# Substitutions in a nanobody designed against a polymerase beta nucleotidyltransferase domain-containing protein

Target, polymerase beta nucleotidyltransferase domain-containing protein: MCYTINEIKEKTVPIAREYGVKRMSLFGSYARGNANKESDVDIYIEKGKLKSLIRYYCFVSELEKALDCHVDVVTTGIEDKEFLDTIQSEGVLLYEEQGYGFRE

Starting nanobody (the binder; both chains are numbered sequentially): EVQLVESGGGLVQPGGSLRLSCVGSGRSFRPSIMGWYRQAPGQEPEFLARIIARYYTSYADSVKGRFTISRDLAKSTVYLQMDYLKPEDTAVYYCNALTPLGFDEAWGQGTQVTVSS

Folding the sequences together gives this model.
């Protein structure tokens, strides 16, 4: 099934919060609006508190379970300007941790 | 646990082409980021190309328009198509994969490319 961006948000944001991800953005065909039923969900994260490979793979597994499809997760640590420009231009912000804990 | 094996190097005349392959092994091998580097004797390693997720590629200026990176996710393989080769491209070519979170890199053993008249 092909998801809307809001459906992706609803399914993935609780997982990003649980794992302490600092920021999570959608990219690829879903962000461009040309996804089909075989499309991967492509996600870029700034890792935040997500610091172990075991937790990383658990995080990816939880996303794939929630979306019932393959999820590509690309993490911070990339210094590839062309890719970061792509995230800047087509990326859709799904989740960002609050900087201050007193806002809704 | 991740192992990478390059192949496809060899001797080629200037203007010729080669296609390098890099096969990853390990049943859990799913790197989102793979790339190619080269090193000539006495020189620092040089980044050539990177592929991120399925389609996102970037290239060093020195090889833009001549080299093309691609991947086959089903075969866990990354390719480097090299066209219009020059003597300056002579080097050992390495592929790598970045593990998630950037803590570890997997590197291949390298494959020699020699461009000579």
């Amino acid at each position: 099934m092909c998801y809307t961006i809001n459906e992706i948000k609803e399914k993935t944001v609780p997982i990003a919060r649980e794992y302490g991800v600092k920021r999570m953005s959608l990219f690829g065909s879903y962000a461009r609006g040309n996804a089909n039923k075989e499309s991967d969900v492509d996600i870029y994260i700034e890792k935040g508190k997500l610091k172990s490979l075991i937790r990383y793979y658990c995080f990816v597994s939880e996303l794939e379970k929630a979306l019932d499809c393959h999820v590509d997760v690309v993490t911070t640590g990339i210094e590839d300007k062309e890719f970061l420009d792509t995230i800047q231009s087509e990326g859709v912000l799904l989740y960002e941790e609050q900087g201050y804990g007193f806002r809704e | 646990e991740v192992q990478l094996v390059e192949s496809g190097g060899g001797l080629v005349q200037p203007g010729g082409s080669l296609r390098l392959s890099c096969v990853g092994s390990g049943r859990s091998f799913r790197p989102s980021i793979m790339g190619w580097y080269r090193q000539a004797p006495g020189q620092e390693p040089e980044f050539l190309a990177r592929i991120i997720a399925r389609y996102y590629t970037s290239y060093a200026d020195s090889v833009k328009g001549r080299f093309t990176i691609s991947r086959d996710l089903a075969k866990s393989t990354v390719y480097l198509q090299m066209d219009y080769l020059k003597p300056e491209d002579t080097a050992v070519y390495y592929c790598n994969a970045l593990t998630p979170l950037g803590f570890d890199e997997a590197w291949g053993q390298g494959t020699q490319v020699t461009v000579s008249s």

All structures and binding outcomes here were computed, with no experimental measurement behind them.

## 1. Mutant p.Arg54Phe

Binder Arg54, in CDR2, formed a salt bridge with target Asp40. When the binder underwent p.Arg54Phe, its complex with the target was predicted to form less readily. No reliable pose emerged, plausibly because an uncharged ring could not pair with the carboxylate. The starting design remained the running best.

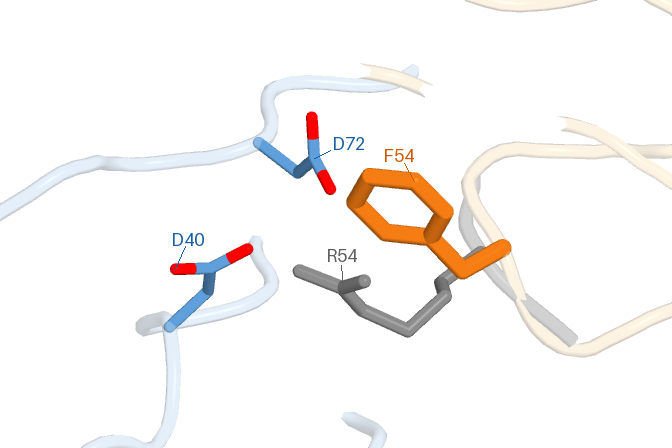
Close-up of p.Arg54Phe with target Asp40 and Asp72, showing the old side chain in gray, the new one in orange and target residues in blue. Each close-up shows one of several predicted models, with close polar atoms joined by dashes; only those that persist from model to model count as bonds in the text.

## 2. Mutant p.Arg30Ile, p.Ile52Arg, p.Tyr56Val

Binder Arg30 (CDR1) paired with target Glu64 and hydrogen-bonded to His70 and the Val71 backbone. In CDR2, Ile52 lay against target Val74, Asp80 and Phe83. Binder Tyr56 rested on target Phe27, Phe83 and Thr86 and hydrogen-bonded to Arg32, Glu90 and the Gly28 backbone.

With these substitutions, predicted binding weakened sharply, and the mutant was discarded. Its placement was uncertain. A lost salt bridge, a charge introduced among nonpolar groups and a missing aromatic ring could each have contributed.

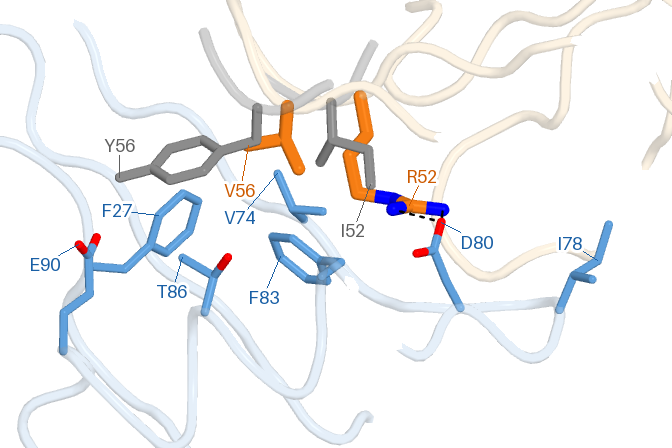
Close-up of p.Tyr56Val and p.Ile52Arg with target residues including Phe27, Val74, Asp80 and Phe83.

## 3. Mutant p.Arg50Lys, p.Ala53Met, p.Leu101Trp

In CDR2, binder Arg50 formed a salt bridge with target Asp80, and Ala53 touched target Phe27 and Asp72. Binder Leu101 (CDR3) nestled among target Lys47, Lys51, Ser52, Tyr56 and Thr75, its backbone hydrogen-bonding to Lys47 and Thr75.

Together, these substitutions probably impaired binding, as modelled, and were not kept. The complex could not be modelled with confidence. Lysine preserved the charge, so crowding by methionine or tryptophan was a plausible but unisolated cause.

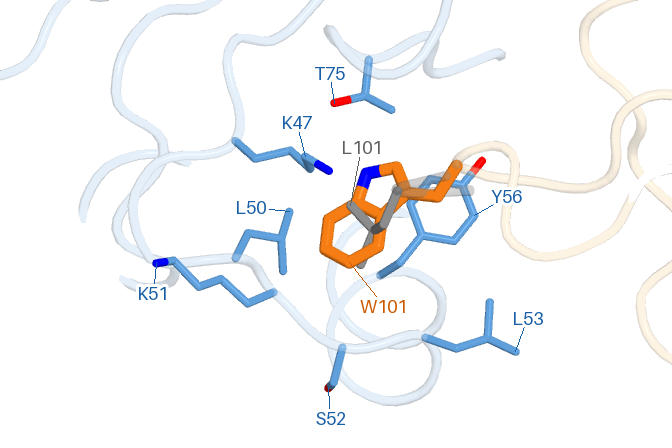
Close-up of p.Leu101Trp with target residues including Lys47, Lys51, Ser52 and Tyr56.

## 4. Mutant p.Gly102Ser

Binder Gly102, in CDR3, had no persistent contact with the target. Where p.Gly102Ser was made, predicted affinity climbed greatly, and this mutant became the running best.

Ser102 made no lasting contact either, but its neighbors shifted. Binder Leu101 exchanged packing against target Thr75 for Leu53, and binder Phe103 left target Lys51 for Thr76 and Gly77. Serine permits fewer backbone conformations than glycine and may have steadied the loop in a better-fitting shape.

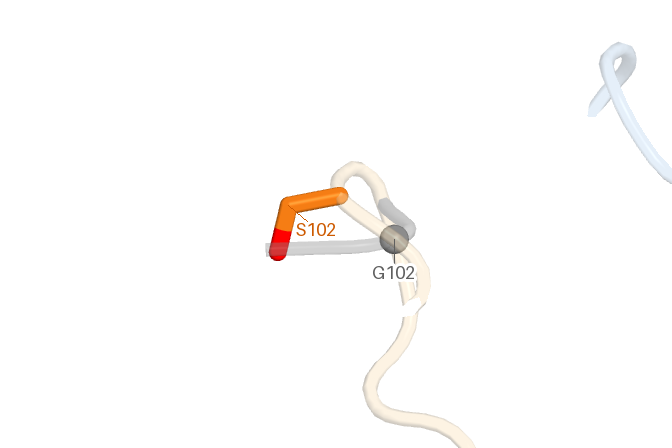
Close-up of p.Gly102Ser, with no target residue near enough to draw.

## 5. Mutant p.Ser32Gly, p.Tyr56Ser, p.Phe103Trp

Binder Ser32 (CDR1) hydrogen-bonded to the backbone of target Val73. Binder Tyr56 occupied its site by target Phe27 and Phe83, while Phe103 covered target Thr76, Gly77 and Ile78.

With the binder so altered, the complex was expected to form far less readily, and the running best stood. No dependable pose was found. Removing a hydroxyl at position 32 and a ring at 56 probably cost interactions, and tryptophan may have been too bulky.

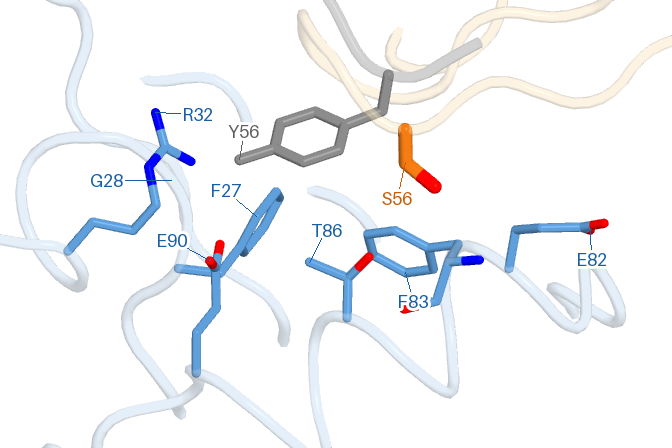
Close-up of p.Tyr56Ser with target residues including Phe27, Arg32, Phe83 and Glu90.

## 6. Mutant p.Ile33Val, p.Ser58Thr, p.Phe103Leu

Binder Ile33 (CDR1) touched target Ile78, Ser58 (CDR2) hydrogen-bonded to target Asp80, and Phe103 lay over target Thr76 to Ile78. With these substitutions, predicted binding improved, giving a new running best.

Val33 still met target Ile78, and Leu103 retained Gly77 and Ile78. Thr58 kept the bond to target Asp80, packed against it and also hydrogen-bonded to Glu82. Elsewhere, binder Ser32 gained target Val74, Leu101 traded target Leu53 for Leu50, and Ile52 lost a contact with target Ile78. Threonine's fuller engagement of the acidic patch may have helped, although no substitution was tested alone.

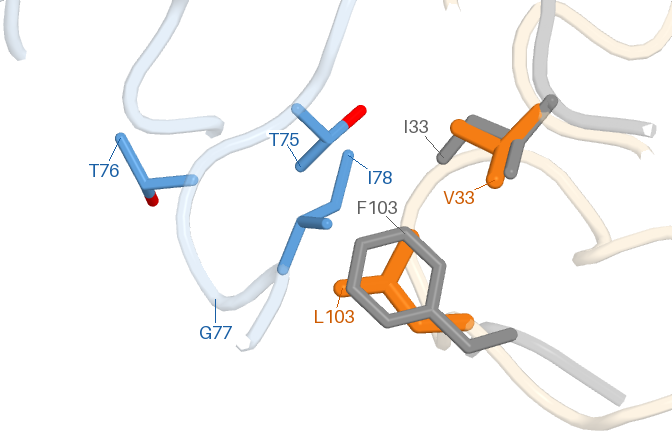
Close-up of p.Phe103Leu and p.Ile33Val with target Thr75, Thr76, Gly77 and Ile78.

## 7. Mutant p.Arg50Leu, p.Leu98His, p.Leu101Ile

Binder Arg50 paired with target Asp80, and Leu98 (CDR3) only grazed target Ile78. Leu101 sat among target Lys47, Leu50, Lys51, Ser52 and Tyr56.

In the model, this combination severely impaired binding, so it was dropped. The binder's position was unresolved. Leucine could not sustain the salt bridge, and isoleucine, which branches closer to the backbone, may have fitted the Leu101 site poorly.

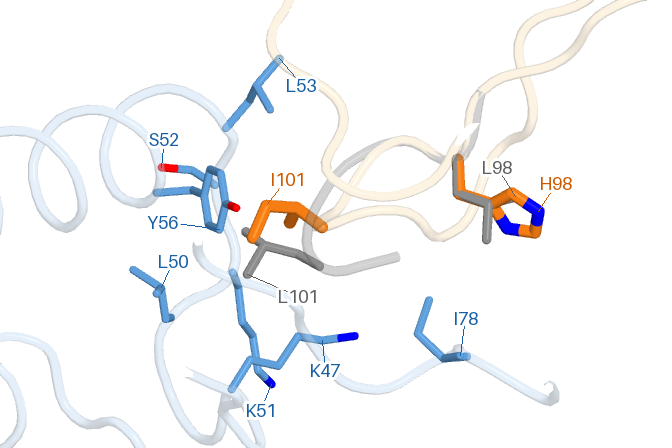
Close-up of p.Leu101Ile and p.Leu98His with target residues including Lys47, Leu50, Tyr56 and Ile78.

## 8. Mutant p.Ser32Asp, p.Tyr56Val, p.Leu101Phe

Binder Ser32 bonded to the target Val73 backbone and touched Val74. Binder Tyr56 combined ring packing with hydrogen bonds to target Arg32 and Glu90, and Leu101 lay beside target Leu50 and Tyr56.

Where these substitutions were made, computed affinity fell steeply, and the running best was retained. No trustworthy arrangement emerged. Aspartate may have been unwelcome against the target strand, valine lacked tyrosine's reach, and phenylalanine may have crowded its site.

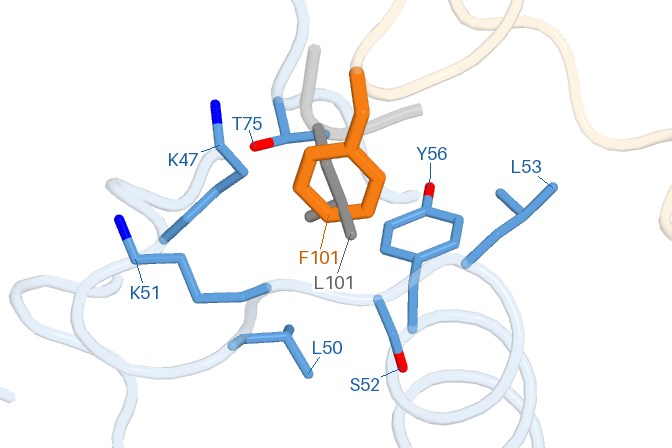
Close-up of p.Leu101Phe with target residues including Lys47, Leu50, Ser52 and Tyr56.

## 9. Mutant p.Pro31Val

Binder Pro31, in CDR1, made no sustained target contact. When the binder underwent p.Pro31Val, the complex was predicted to form about as readily, and the running best was unchanged. Val31 also stayed clear of the target, which may explain the tolerance. Neighboring Arg30 gained contact with target Tyr57 without evident benefit.

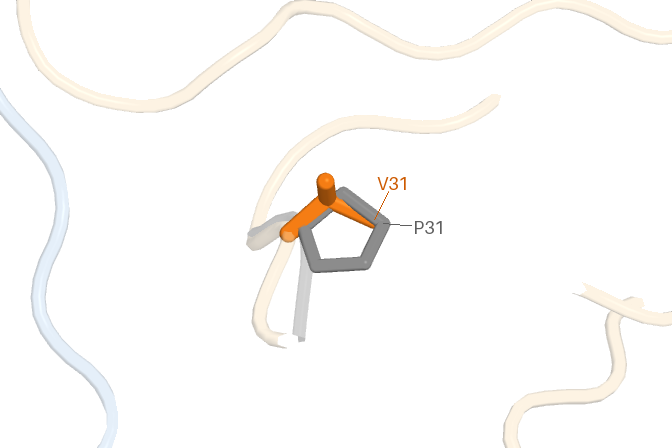
Close-up of p.Pro31Val, with no target residue within drawing range.

## 10. Mutant p.Ile52Tyr, p.Thr57Asp, p.Pro100Phe

Binder Ile52 contacted target Val74, Asp80 and Phe83, and Thr57 (CDR2) brushed target Glu82. Pro100 (CDR3) rested against target Leu53, Tyr56 and Tyr57 on a helix.

With these substitutions, modelled binding weakened greatly, and none was kept. The pose was indeterminate. Aromatic rings may have overfilled the sites of Ile52 and Pro100, and aspartate may have been repelled by target Glu82.

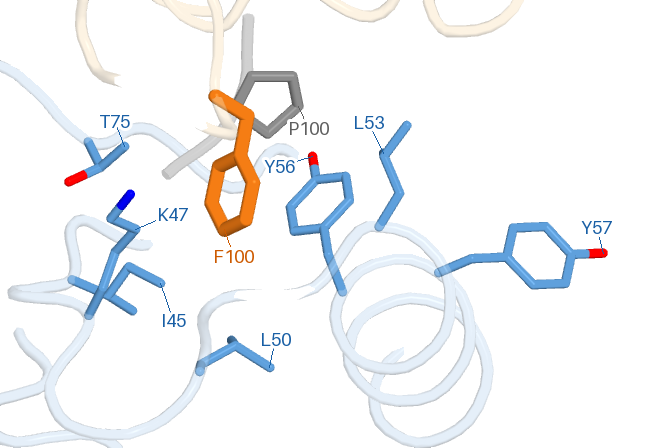
Close-up of p.Pro100Phe with target residues including Leu53, Tyr56 and Tyr57.

## 11. Mutant p.Phe29His, p.Pro31Val, p.Thr99Leu

Binder Phe29 (CDR1) scarcely reached target Tyr57, while Pro31 and Thr99 (CDR3) had no stable target contacts. These substitutions probably improved binding, by prediction, and the mutant became the running best.

None of the new side chains engaged the target steadily. Binder Arg27 gained packing on target Tyr57, as did Arg30 on Tyr57 and Val60. Binder Ser32 lost target Val74, and Leu101 lost its backbone bond to target Lys47. The benefit may have come from loop repositioning. Because p.Pro31Val alone had been neutral, it presumably required at least one of the other substitutions.

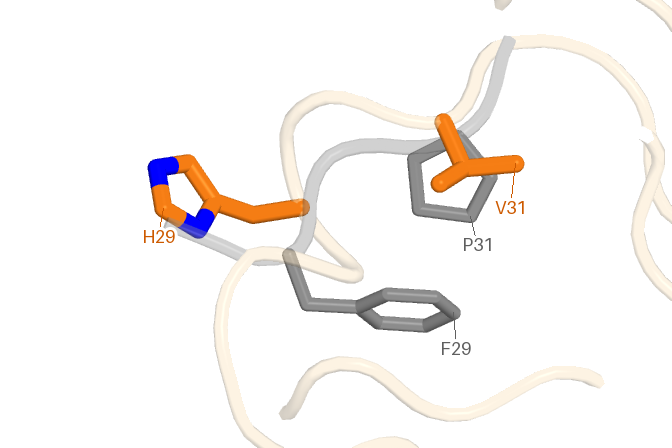
Close-up of p.Phe29His and p.Pro31Val, with the old binder laid onto the new pose and no target residue near enough to draw.

## 12. Mutant p.Tyr55His

Binder Tyr55, in CDR2, had no consistent target contact. Where p.Tyr55His was made, predicted affinity was essentially preserved. His55 likewise made none, suggesting that this side chain contributed little to the interface. The running best kept tyrosine.

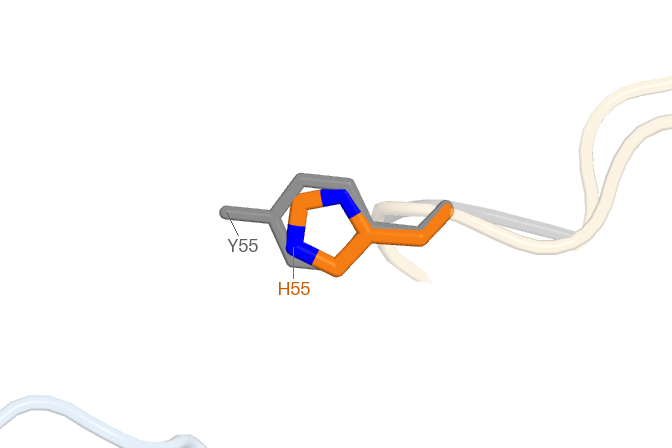
Close-up of p.Tyr55His, with no target residue close enough to show.

## 13. Mutant p.Arg54Lys, p.Pro100Arg, p.Leu101Phe

Binder Arg54 paired with target Asp40, and Pro100 touched target Leu53 and Tyr56. Leu101 packed by target Lys47 and Leu50, with a backbone bond to Thr75.

When the binder underwent these substitutions, the complex was predicted to form much less readily, so they were set aside. No convincing pose resulted. Lysine conserved the charge at position 54, making disruption of the compact, nonpolar CDR3 tip a likelier, though unproven, explanation.

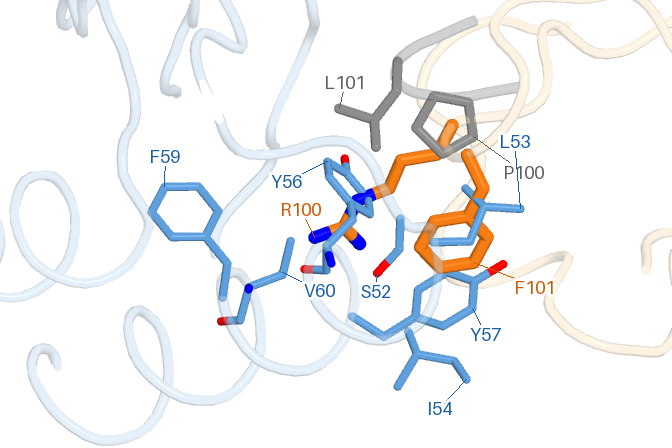
Close-up of p.Leu101Phe and p.Pro100Arg laid onto the earlier design's pose, with target residues including Leu53, Tyr56 and Tyr57.

## 14. Mutant p.Arg30Lys

Binder Arg30 lay along target Tyr57 and Val60, hydrogen-bonded to Ser61 and formed a salt bridge with Glu64. With p.Arg30Lys, predicted binding held steady, and the running best kept arginine. Lys30 retained the packing and salt bridge but not the Ser61 bond, suggesting that a long, positively charged side chain sufficed.

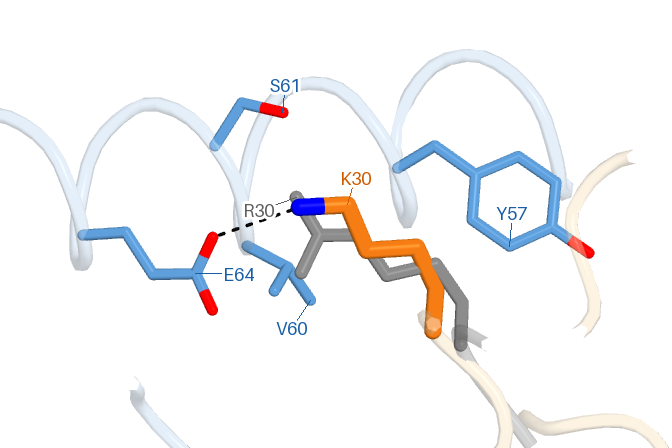
Close-up of p.Arg30Lys with target Tyr57, Val60, Ser61 and Glu64.

## 15. Mutant p.Arg30Ser, p.Pro100Phe, p.Leu101His

Binder Arg30 reached target Glu64, Pro100 met target Leu53 and Tyr56, and Leu101 occupied the site bordered by target Lys47 and Leu50. These substitutions were predicted to impair binding markedly and were not carried forward.

Ser30 made no steady contact. Phe100 packed against target Lys47, Lys51, Tyr56 and Thr75, taking over much of Leu101's former site, while His101 only skimmed Lys47 and Thr75. Binder Leu103 lost target Gly77 and Ile78. New contacts from binder Ser32 to target Asp72 and from Val33 to target Val74 apparently could not offset the shifted CDR3 and missing salt bridge.

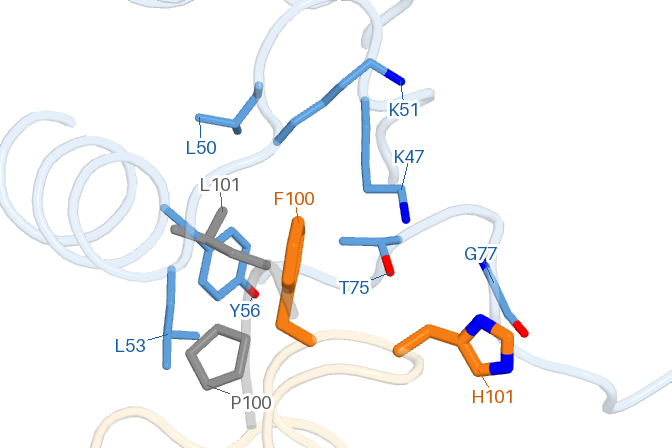
Close-up of p.Leu101His and p.Pro100Phe, with the old binder laid onto the new pose and target residues including Lys47, Lys51, Tyr56 and Thr75.

## 16. Mutant p.Ser32Tyr, p.Arg54Asn, p.Pro100Ser

Binder Ser32 bonded to the target Val73 backbone, Arg54 paired with target Asp40, and Pro100 contacted target Leu53 and Tyr56. Where these substitutions were made, expected affinity dropped sharply, leaving the running best in place.

The complex had no well-defined pose. Tyrosine may have been too large beside the strand, asparagine lacked a charge, and serine offered neither proline's rigidity nor its nonpolar surface.

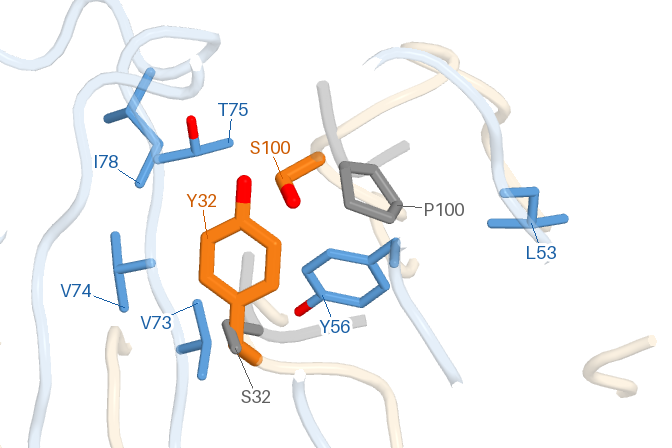
Close-up of p.Ser32Tyr and p.Pro100Ser with target residues including Leu53, Tyr56, Val73 and Val74.

## Final design and target preferences

Mutant 11 was the best overall, with a confidently modelled interface and much stronger predicted binding than the starting design. It carried p.Phe29His, p.Pro31Val, p.Ile33Val, p.Ser58Thr, p.Thr99Leu, p.Gly102Ser and p.Phe103Leu.

Final sequence: EVQLVESGGGLVQPGGSLRLSCVGSGRSHRVSVMGWYRQAPGQEPEFLARIIARYYTTYADSVKGRFTISRDLAKSTVYLQMDYLKPEDTAVYYCNALLPLSLDEAWGQGTQVTVSS

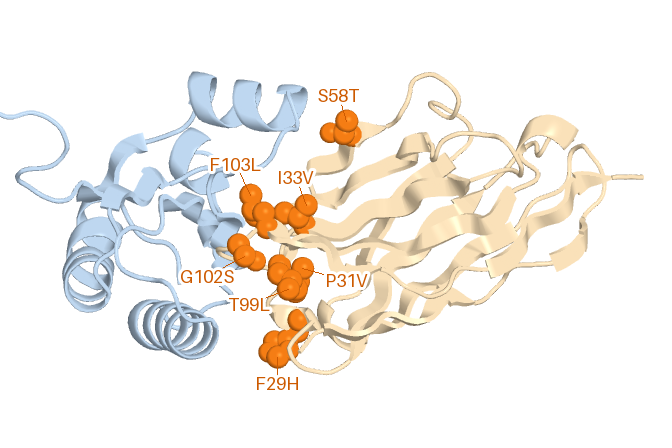
The whole final complex, with the target in pale blue, the binder in pale orange and side chains differing from the start as orange spheres.

The predictions favored positive charges facing the target's acidic residues: binder Arg54 at Asp40, Arg50 at Asp80, and arginine or lysine at position 30 for Glu64. Small hydroxyl-bearing residues suited position 32, against the target Val73 backbone, and position 58, beside target Asp80 and Glu82. Binder Tyr56 supplied both a ring for target Phe27 and Phe83 and hydrogen bonds to Arg32 and Glu90.

Modest nonpolar side chains carried much of the remaining interface: binder Ile52 at target Val74 and Phe83, Val33 and Leu103 at Ile78, and Pro100 and Leu101 around target Tyr56. Serine was strongly favored over glycine at binder position 102, despite making no steady contact.

The predictions argued against removing the salt bridges, shrinking binder Tyr56, enlarging Ser32 or Ile52, and replacing Pro100 or Leu101. Of these, only the loss of Arg54 was tested in isolation, so the other cautions rested on combined substitutions.